Shaping a minibinder against Lolium flowering-promoting factor 1-like protein 5

The surface that the binder covers on Lolium flowering-promoting factor 1-like protein 5 has three parts: N-terminal strands with exposed aromatic side chains, a loop with its neighbouring strands, and a helix bearing both hydrophobic and charged residues.

Target sequence: MSAGGVWVFKNGTMELDHEAGTTKNALVYVPANETIRSLEMLERRLGSLGWERYYEDLAVVQLHKRDGSIDLISVPRDFSRLRSTHMYDIVVKNRDQFKVVDVPASGSTSSSTN

Starting 66-residue binder: PPLYNIAALFNEFLPILAKIAGKKGKLNLKGISDKKVEKALDELAKEYGDEIKDPVLDYYEFFKNQ

Here is the predicted structure of the unmutated complex.
């Protein structure tokens, strides 16, 4: 596939991303109903689940779990760059502990008078 | 054993699977035969080794069952 798109998950389908999307996503830690808003919050919750730092640099933080898994969680160090693909990765690897929710874009509560 | 970023490998797996399934930019994960999935896993494993096949398949099955 030569296209430079990003595959995103939507309702049982993997789709290459288009410019048509207006939906923004957030990652929620389910046991506390807590929206993850920073790398510090994310790492604290993953740490409580057994994830520990494996590698970091200015661009990325990688975590591993010492349960025999060959897998890593990789997230951008700049939390503002966290995308739905990172969020679903966290959900896949920590089932029932996190969920991805849709959030209205800023200003989505248009001043509907009616 | 070496550690892998399975999410990154899954992103390399999807275009392989799309090509095998004859799809361009949309994959209905429930509509793809097990044979095509296995073929795509085998192709990915040629580069990364057989140890990544089960983790990538588990990742695929998660999304398929959502």
């Amino acid at each position: 596939m030569s296209a430079g798109g990003v595959w995103v998950f939507k309702n049982g389908t993997m789709e290459l991303d288009h410019e048509a999307g207006t939906t923004k996503n957030a990652l929620v830690y389910v046991p506390a109903n807590e929206t993850i808003r920073s790398l510090e919050m994310l790492e604290r919750r993953l740490g409580s689940l057994g994830w520990e730092r494996y590698y970091e640099d200015l661009a990325v933080v990688q975590l591993h779990k010492r349960d025999g898994s060959i897998d890593l969680i990789s997230v951008p160090r700049d939390f503002s760059r966290l995308r739905s693909t990172h969020m679903y990765d966290i959900v896949v690897k920590n089932r029932d502990q996190f969920k991805v929710v849709d959030v209205p874009a800023s200003g989505s509560t248009s001043s509907s008078t009616n | 054993p070496p550690l892998y970023n399975i999410a990154a490998l899954f992103n390399e797996f999807l275009p392989i699977l799309a090509k095998i399934a004859g799809k361009k930019g949309k994959l209905n994960l429930k509509g793809i035969s097990d044979k095509k999935v296995e073929k795509a896993l085998d192709e990915l494993a040629k580069e990364y080794g057989d140890e990544i096949k089960d983790p990538v398949l588990d990742y695929y099955e998660f999304f398929k069952n959502q």

All structures here are predictions, and every verdict on binding is calculated from them, with nothing measured. Each step mutates the incumbent, the best design so far, and is compared with it.

The first step, E51F, leaves computed binding about level. In the binder's third helix, Glu51 only grazes target Ile70. Phenylalanine packs against it, but binder Pro55 loses its own contact there, so one hydrophobic contact may simply replace another.

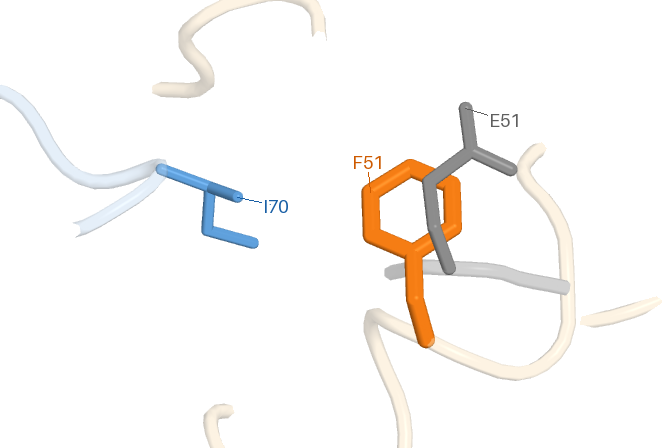
E51F beside target Ile70, with the old side chain gray, the new one orange and target residues blue. In every panel, a dashed line is a polar contact in that particular model; the text goes by what most predictions agree on, which may be fewer bonds.

N65S also makes little difference to predicted binding. Neither asparagine nor serine makes lasting contact with the target from this third-helix position, and the starting design stays.

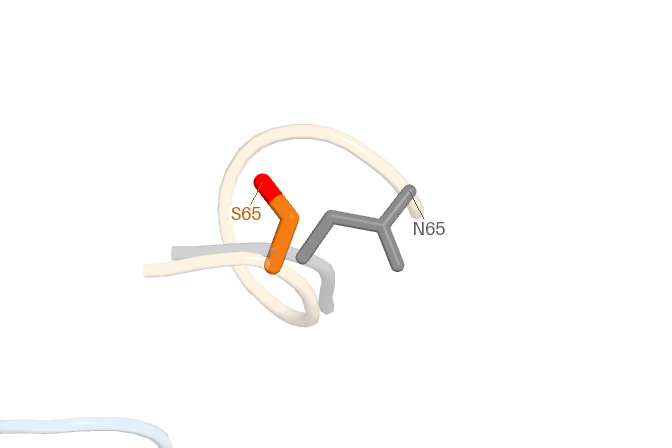
N65S, with no target residue near enough to be drawn.

With N28T+F63R, computed binding goes down sharply, and no reliable complex emerges. Binder loop residue Asn28 hardly reaches the target, whereas Phe63, in the third helix, rests against target Phe9, Tyr88 and Val92. Putting a charge into this hydrophobic patch is the likelier cause, though the mutations are not separated.

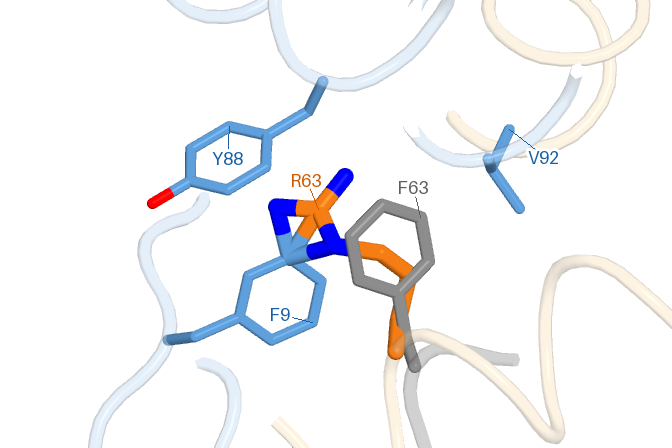
F63R with target Phe9, Tyr88 and Val92.

L3K+P15T is predicted to boost binding. In the binder's N-terminal loop, Lys3 keeps the leucine's packing against target Tyr54, His64, Ile70 and Leu72, while adding hydrogen bonds to His64 and the backbone of Lys65 and Ser69. Lysine's long hydrocarbon stem and polar tip suit both jobs. In the first helix, Thr15 hydrogen-bonds to target Trp7, which proline only brushed, and binder Asn11 gains a bond to that residue's backbone. Either mutation could be responsible, and both enter the incumbent.

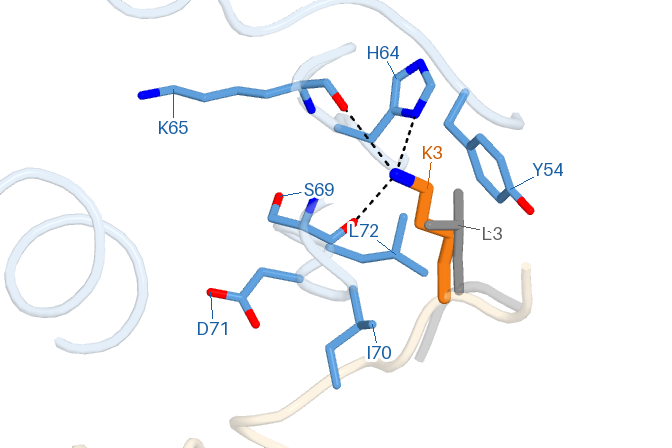
L3K among target Tyr54, His64, Lys65, Ser69, Ile70 and Leu72.

K26V+F63W is predicted to diminish binding greatly. Binder loop residue 26 goes from packing on target Thr13 to glancing contacts. Trp63 retains the phenylalanine's partners and adds target Val92, but binder Tyr59 loses its packing and backbone hydrogen bond with target Asp89. The larger ring may unsettle the third helix, although valine could share the blame.

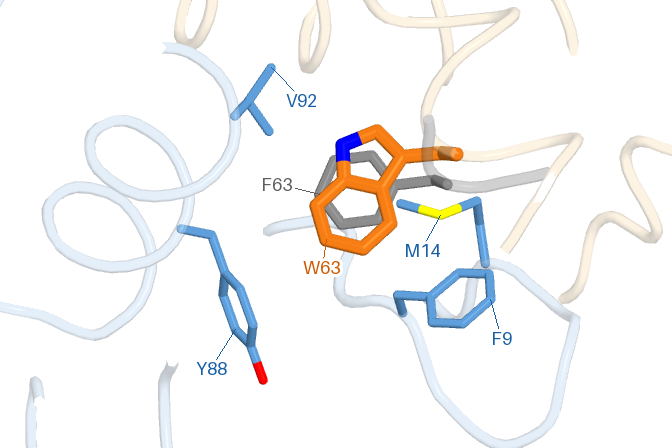
F63W with target Phe9, Met14, Tyr88 and Val92.

Computed binding falls steeply with K3I+L27K, which yields no trustworthy pose. Isoleucine cannot supply the side-chain hydrogen bonds of Lys3. Binder Leu27 lies against target Trp7 and pairs its backbone with Met14, so a charge here could disturb the loop's hold on the strand. The two effects cannot be disentangled.

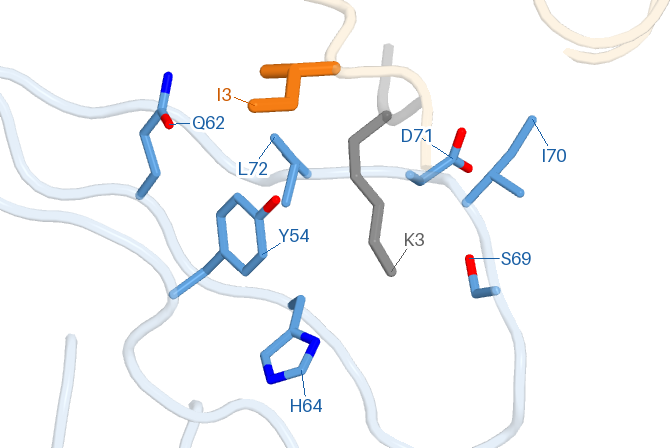
K3I near target Tyr54, His64, Ser69, Ile70 and Leu72.

After K26R, predicted binding is essentially unchanged. The binder's loop trades packing on target Thr13 for a salt bridge with Glu15. Such an ion pair may earn little when water competes for both charges, and Lys26 is retained.

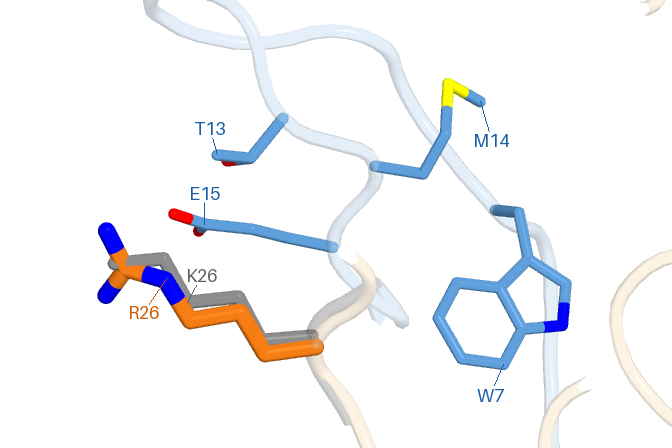
K26R with target Thr13 and Glu15.

K3L+D34E+Y59E sends computed binding far down. Restoring Leu3 forfeits the lysine's hydrogen bonds, while position 34, in the second helix, stays clear of the target. Binder Tyr59 had hydrogen-bonded to target Asp89 and packed against it and Val92. Glutamate keeps the Val92 contact but sets a negative charge beside Asp89. Repulsion and lost hydrogen bonds probably both contribute.

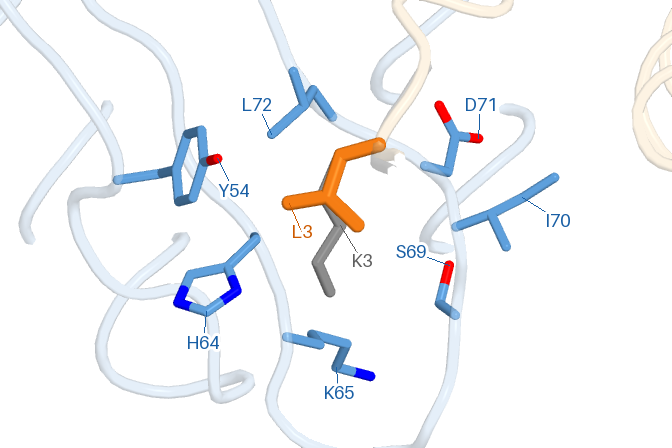
K3L with target Tyr54, His64, Ile70 and Leu72.

A7Y is predicted to diminish binding. Ala7, in the binder's first helix, sits against target Asp89. Tyrosine also reaches Thr85, but binder Tyr59 again loses its packing and backbone bond with Asp89, suggesting that the added bulk displaces a more useful neighbour.

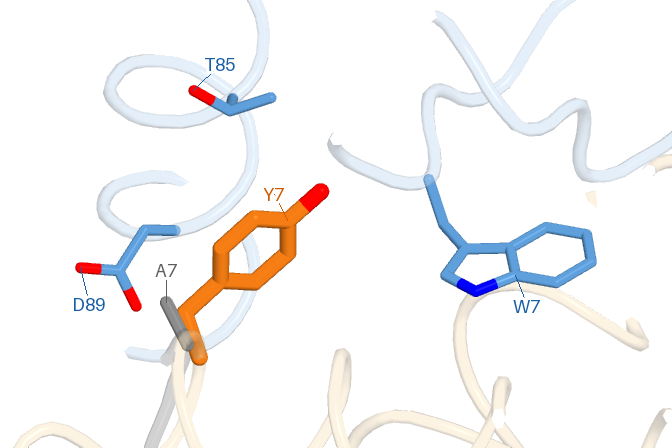
A7Y with target Trp7, Thr85 and Asp89.

For A7V+D58E, computed binding drops heavily and the binder cannot be placed with confidence. Third-helix Asp58 had only a marginal contact with target Arg95. Crowding of target Asp89 by the branched valine would fit the tyrosine result, but an effect of the longer glutamate cannot be excluded.

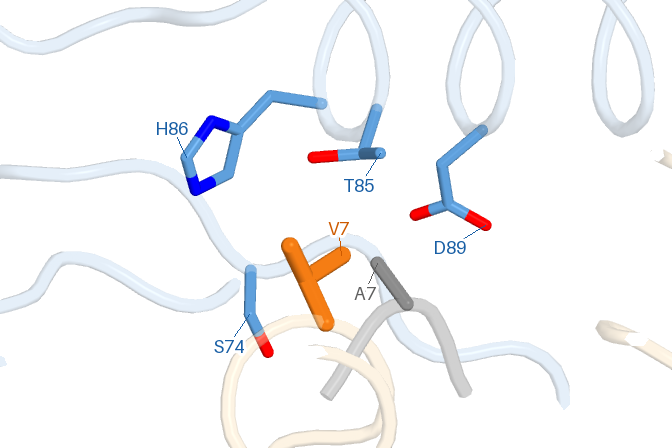
A7V near target Thr85, His86 and Asp89.

Computed binding goes down with L14A+A18H+Q66T. In the first helix, Ala14 keeps contact with target Trp7 but swaps Met14 for Phe9, while His18 touches both Trp7 and Met14. At the binder's C-terminus, Thr66 gives up the glutamine's packing on Phe9. The adjoining binder loop rearranges: Leu29 gains a backbone bond to target Gly12, but Gly25 loses one to Leu16 and Leu27 leaves Trp7. The shifted fit appears poorer, with no single mutation clearly at fault.

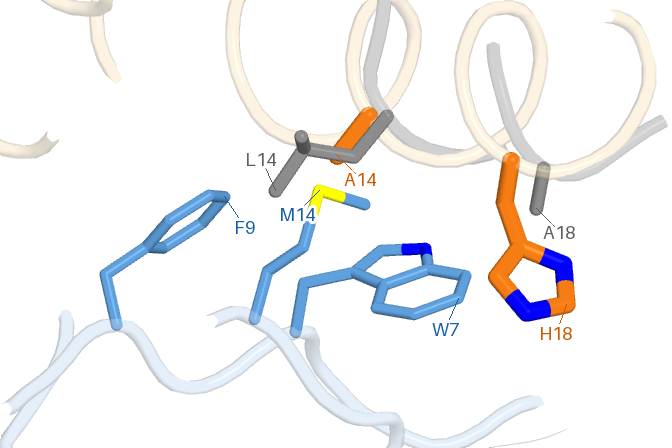
L14A and A18H with target Trp7, Phe9 and Met14.

F63L alone is predicted to diminish binding severely, leaving no dependable pose. Leucine is hydrophobic, but presumably lacks the broad, flat face with which binder Phe63 meets target Phe9, Met14 and Tyr88.

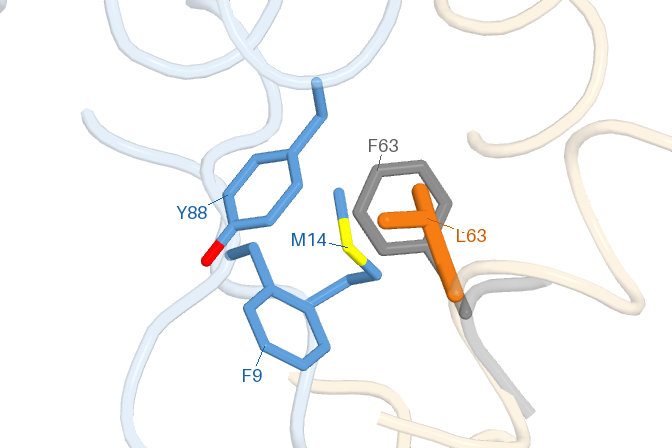
F63L with target Phe9, Met14 and Tyr88.

With N28D+G31D+F62W, computed binding goes up. In the binder's loop, Asp28 settles against target Thr13, while position 31 remains without steady contact. In the third helix, Trp62 keeps the phenylalanine's contacts with target Val91, Val92 and Arg95 and extends to Tyr88. Binder Asp58 also gains a salt bridge with Arg95, although Tyr59 loses its backbone bond to target Asp89. Fuller coverage of the target helix is a plausible explanation, but the gain belongs to the trio, and all three are carried forward.

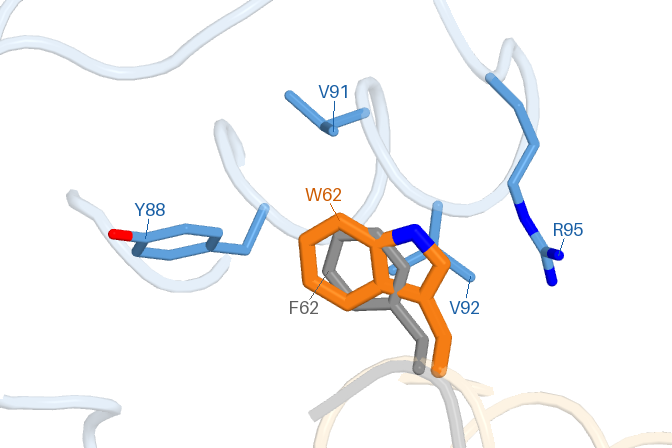
F62W with target Tyr88, Val91, Val92 and Arg95.

F63M produces a large fall in predicted binding, with no credible docking arrangement. A flexible methionine apparently cannot replace the rigid ring that now spans target Phe9, Met14, Tyr88 and Val92.

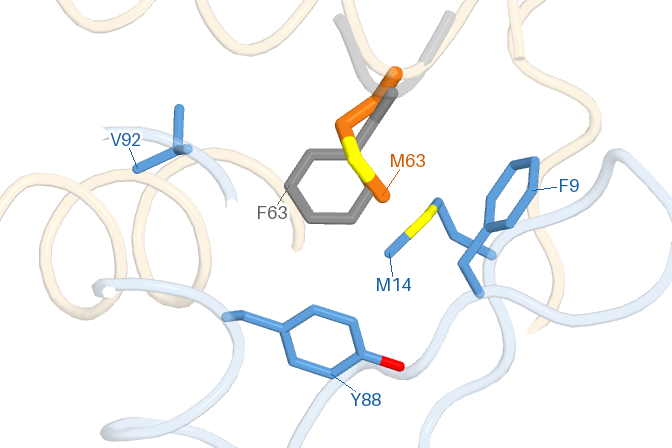
F63M with target Phe9, Met14, Tyr88 and Val92.

P55Y is predicted to boost binding. In the binder's third helix, proline contacts only target Ile70. Tyrosine lies along Ser69, Ile70 and Asp71 and hydrogen-bonds to the Ile70 backbone. A ring with a polar tip seems well matched to a loop offering both hydrophobic surface and backbone groups. This mutation joins the incumbent.

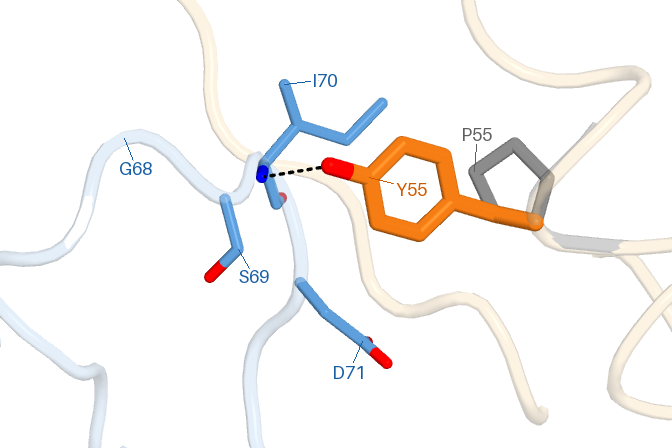
P55Y along target Ser69, Ile70 and Asp71.

Under A18I+F63Y, computed binding goes down a long way. Binder residue 18 packs on target Trp7 as before, though Asn11 loses a bond to the backbone of target Gly5. Tyr63 retains target Phe9 and Val92 but loses Met14 and Tyr88. The hydroxyl may fit this hydrophobic site badly, although isoleucine's share is unknown.

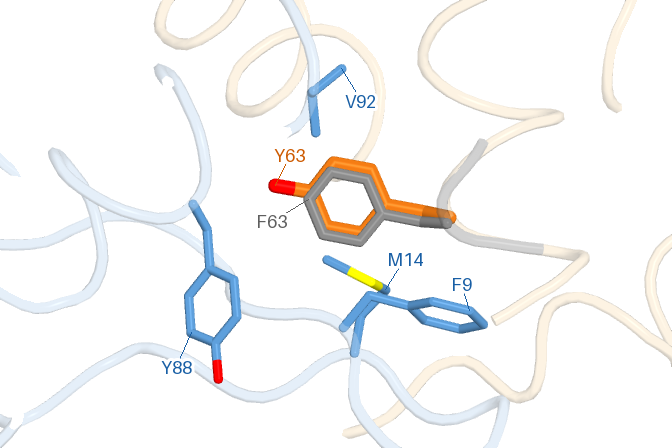
F63Y with target Phe9, Met14, Tyr88 and Val92.

T15S has no appreciable effect on predicted binding. Serine preserves the first helix's hydrogen bond to target Trp7, suggesting that threonine's methyl group matters little. The incumbent stands.

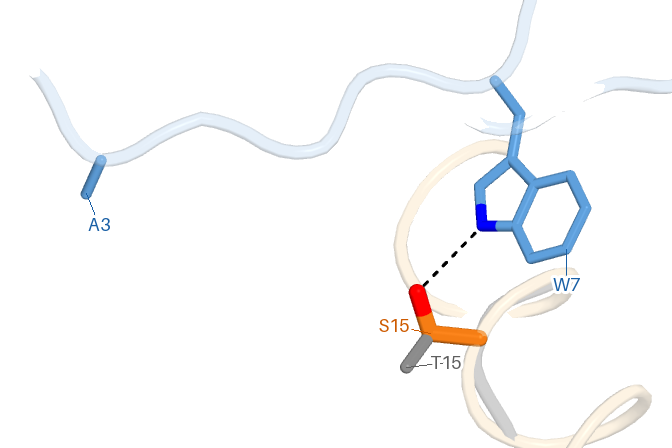
T15S with target Ala3 and Trp7.

T15D+L27I likewise holds computed binding roughly steady and is not adopted. Binder Asp15 still hydrogen-bonds to target Trp7, and Ile27 reproduces the leucine's packing on Trp7 and backbone pairing with Met14. Binder Lys26 adds a contact with target Glu15, to no evident benefit.

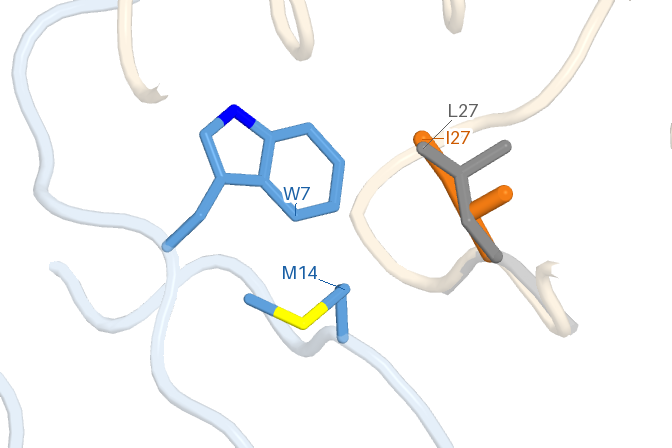
L27I with target Trp7 and Met14.

The best design overall is therefore the one reached with P55Y. It carries L3K+P15T+N28D+G31D+P55Y+F62W, has a confidently modelled interface, and is predicted to bind far better than the starting design.

Final binder: PPKYNIAALFNEFLTILAKIAGKKGKLDLKDISDKKVEKALDELAKEYGDEIKDYVLDYYEWFKNQ

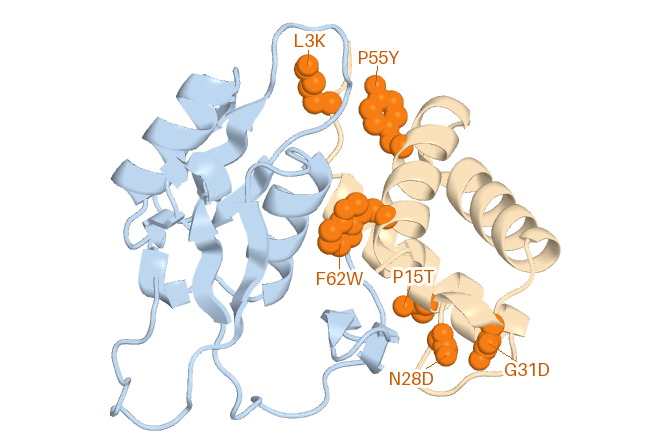
The final complex, with the target pale blue, the binder pale orange and side chains that differ from the start as orange spheres.

The predictions favor, above all, phenylalanine at binder position 63, facing target Phe9, Met14, Tyr88 and Val92. Leucine and methionine each cause a large computed loss alone, as do arginine, tryptophan and tyrosine in combination with other mutations. Along the target helix, the favored arrangement has Trp62 against Tyr88, Val91, Val92 and Arg95, Asp58 paired with Arg95, and Tyr59 and a small Ala7 beside Asp89. Bulk at position 7, and probably negative charge at 59, are best avoided.

At the target loop around Ile70, the models favor side chains that both pack and hydrogen-bond to the backbone: Tyr55, whose benefit is shown alone, and Lys3, whose benefit is shared with Thr15. Binder residues 4 and 6 add backbone bonds there. Around target Trp7, they favor keeping Leu14 and Ala18, a small hydrogen-bonding residue at 15, and leucine or isoleucine at 27, with the backbone of binder residues 25 and 27 paired to the target strand. A new contact is not enough in itself, since neither Phe51 nor the Arg26 salt bridge raises computed binding.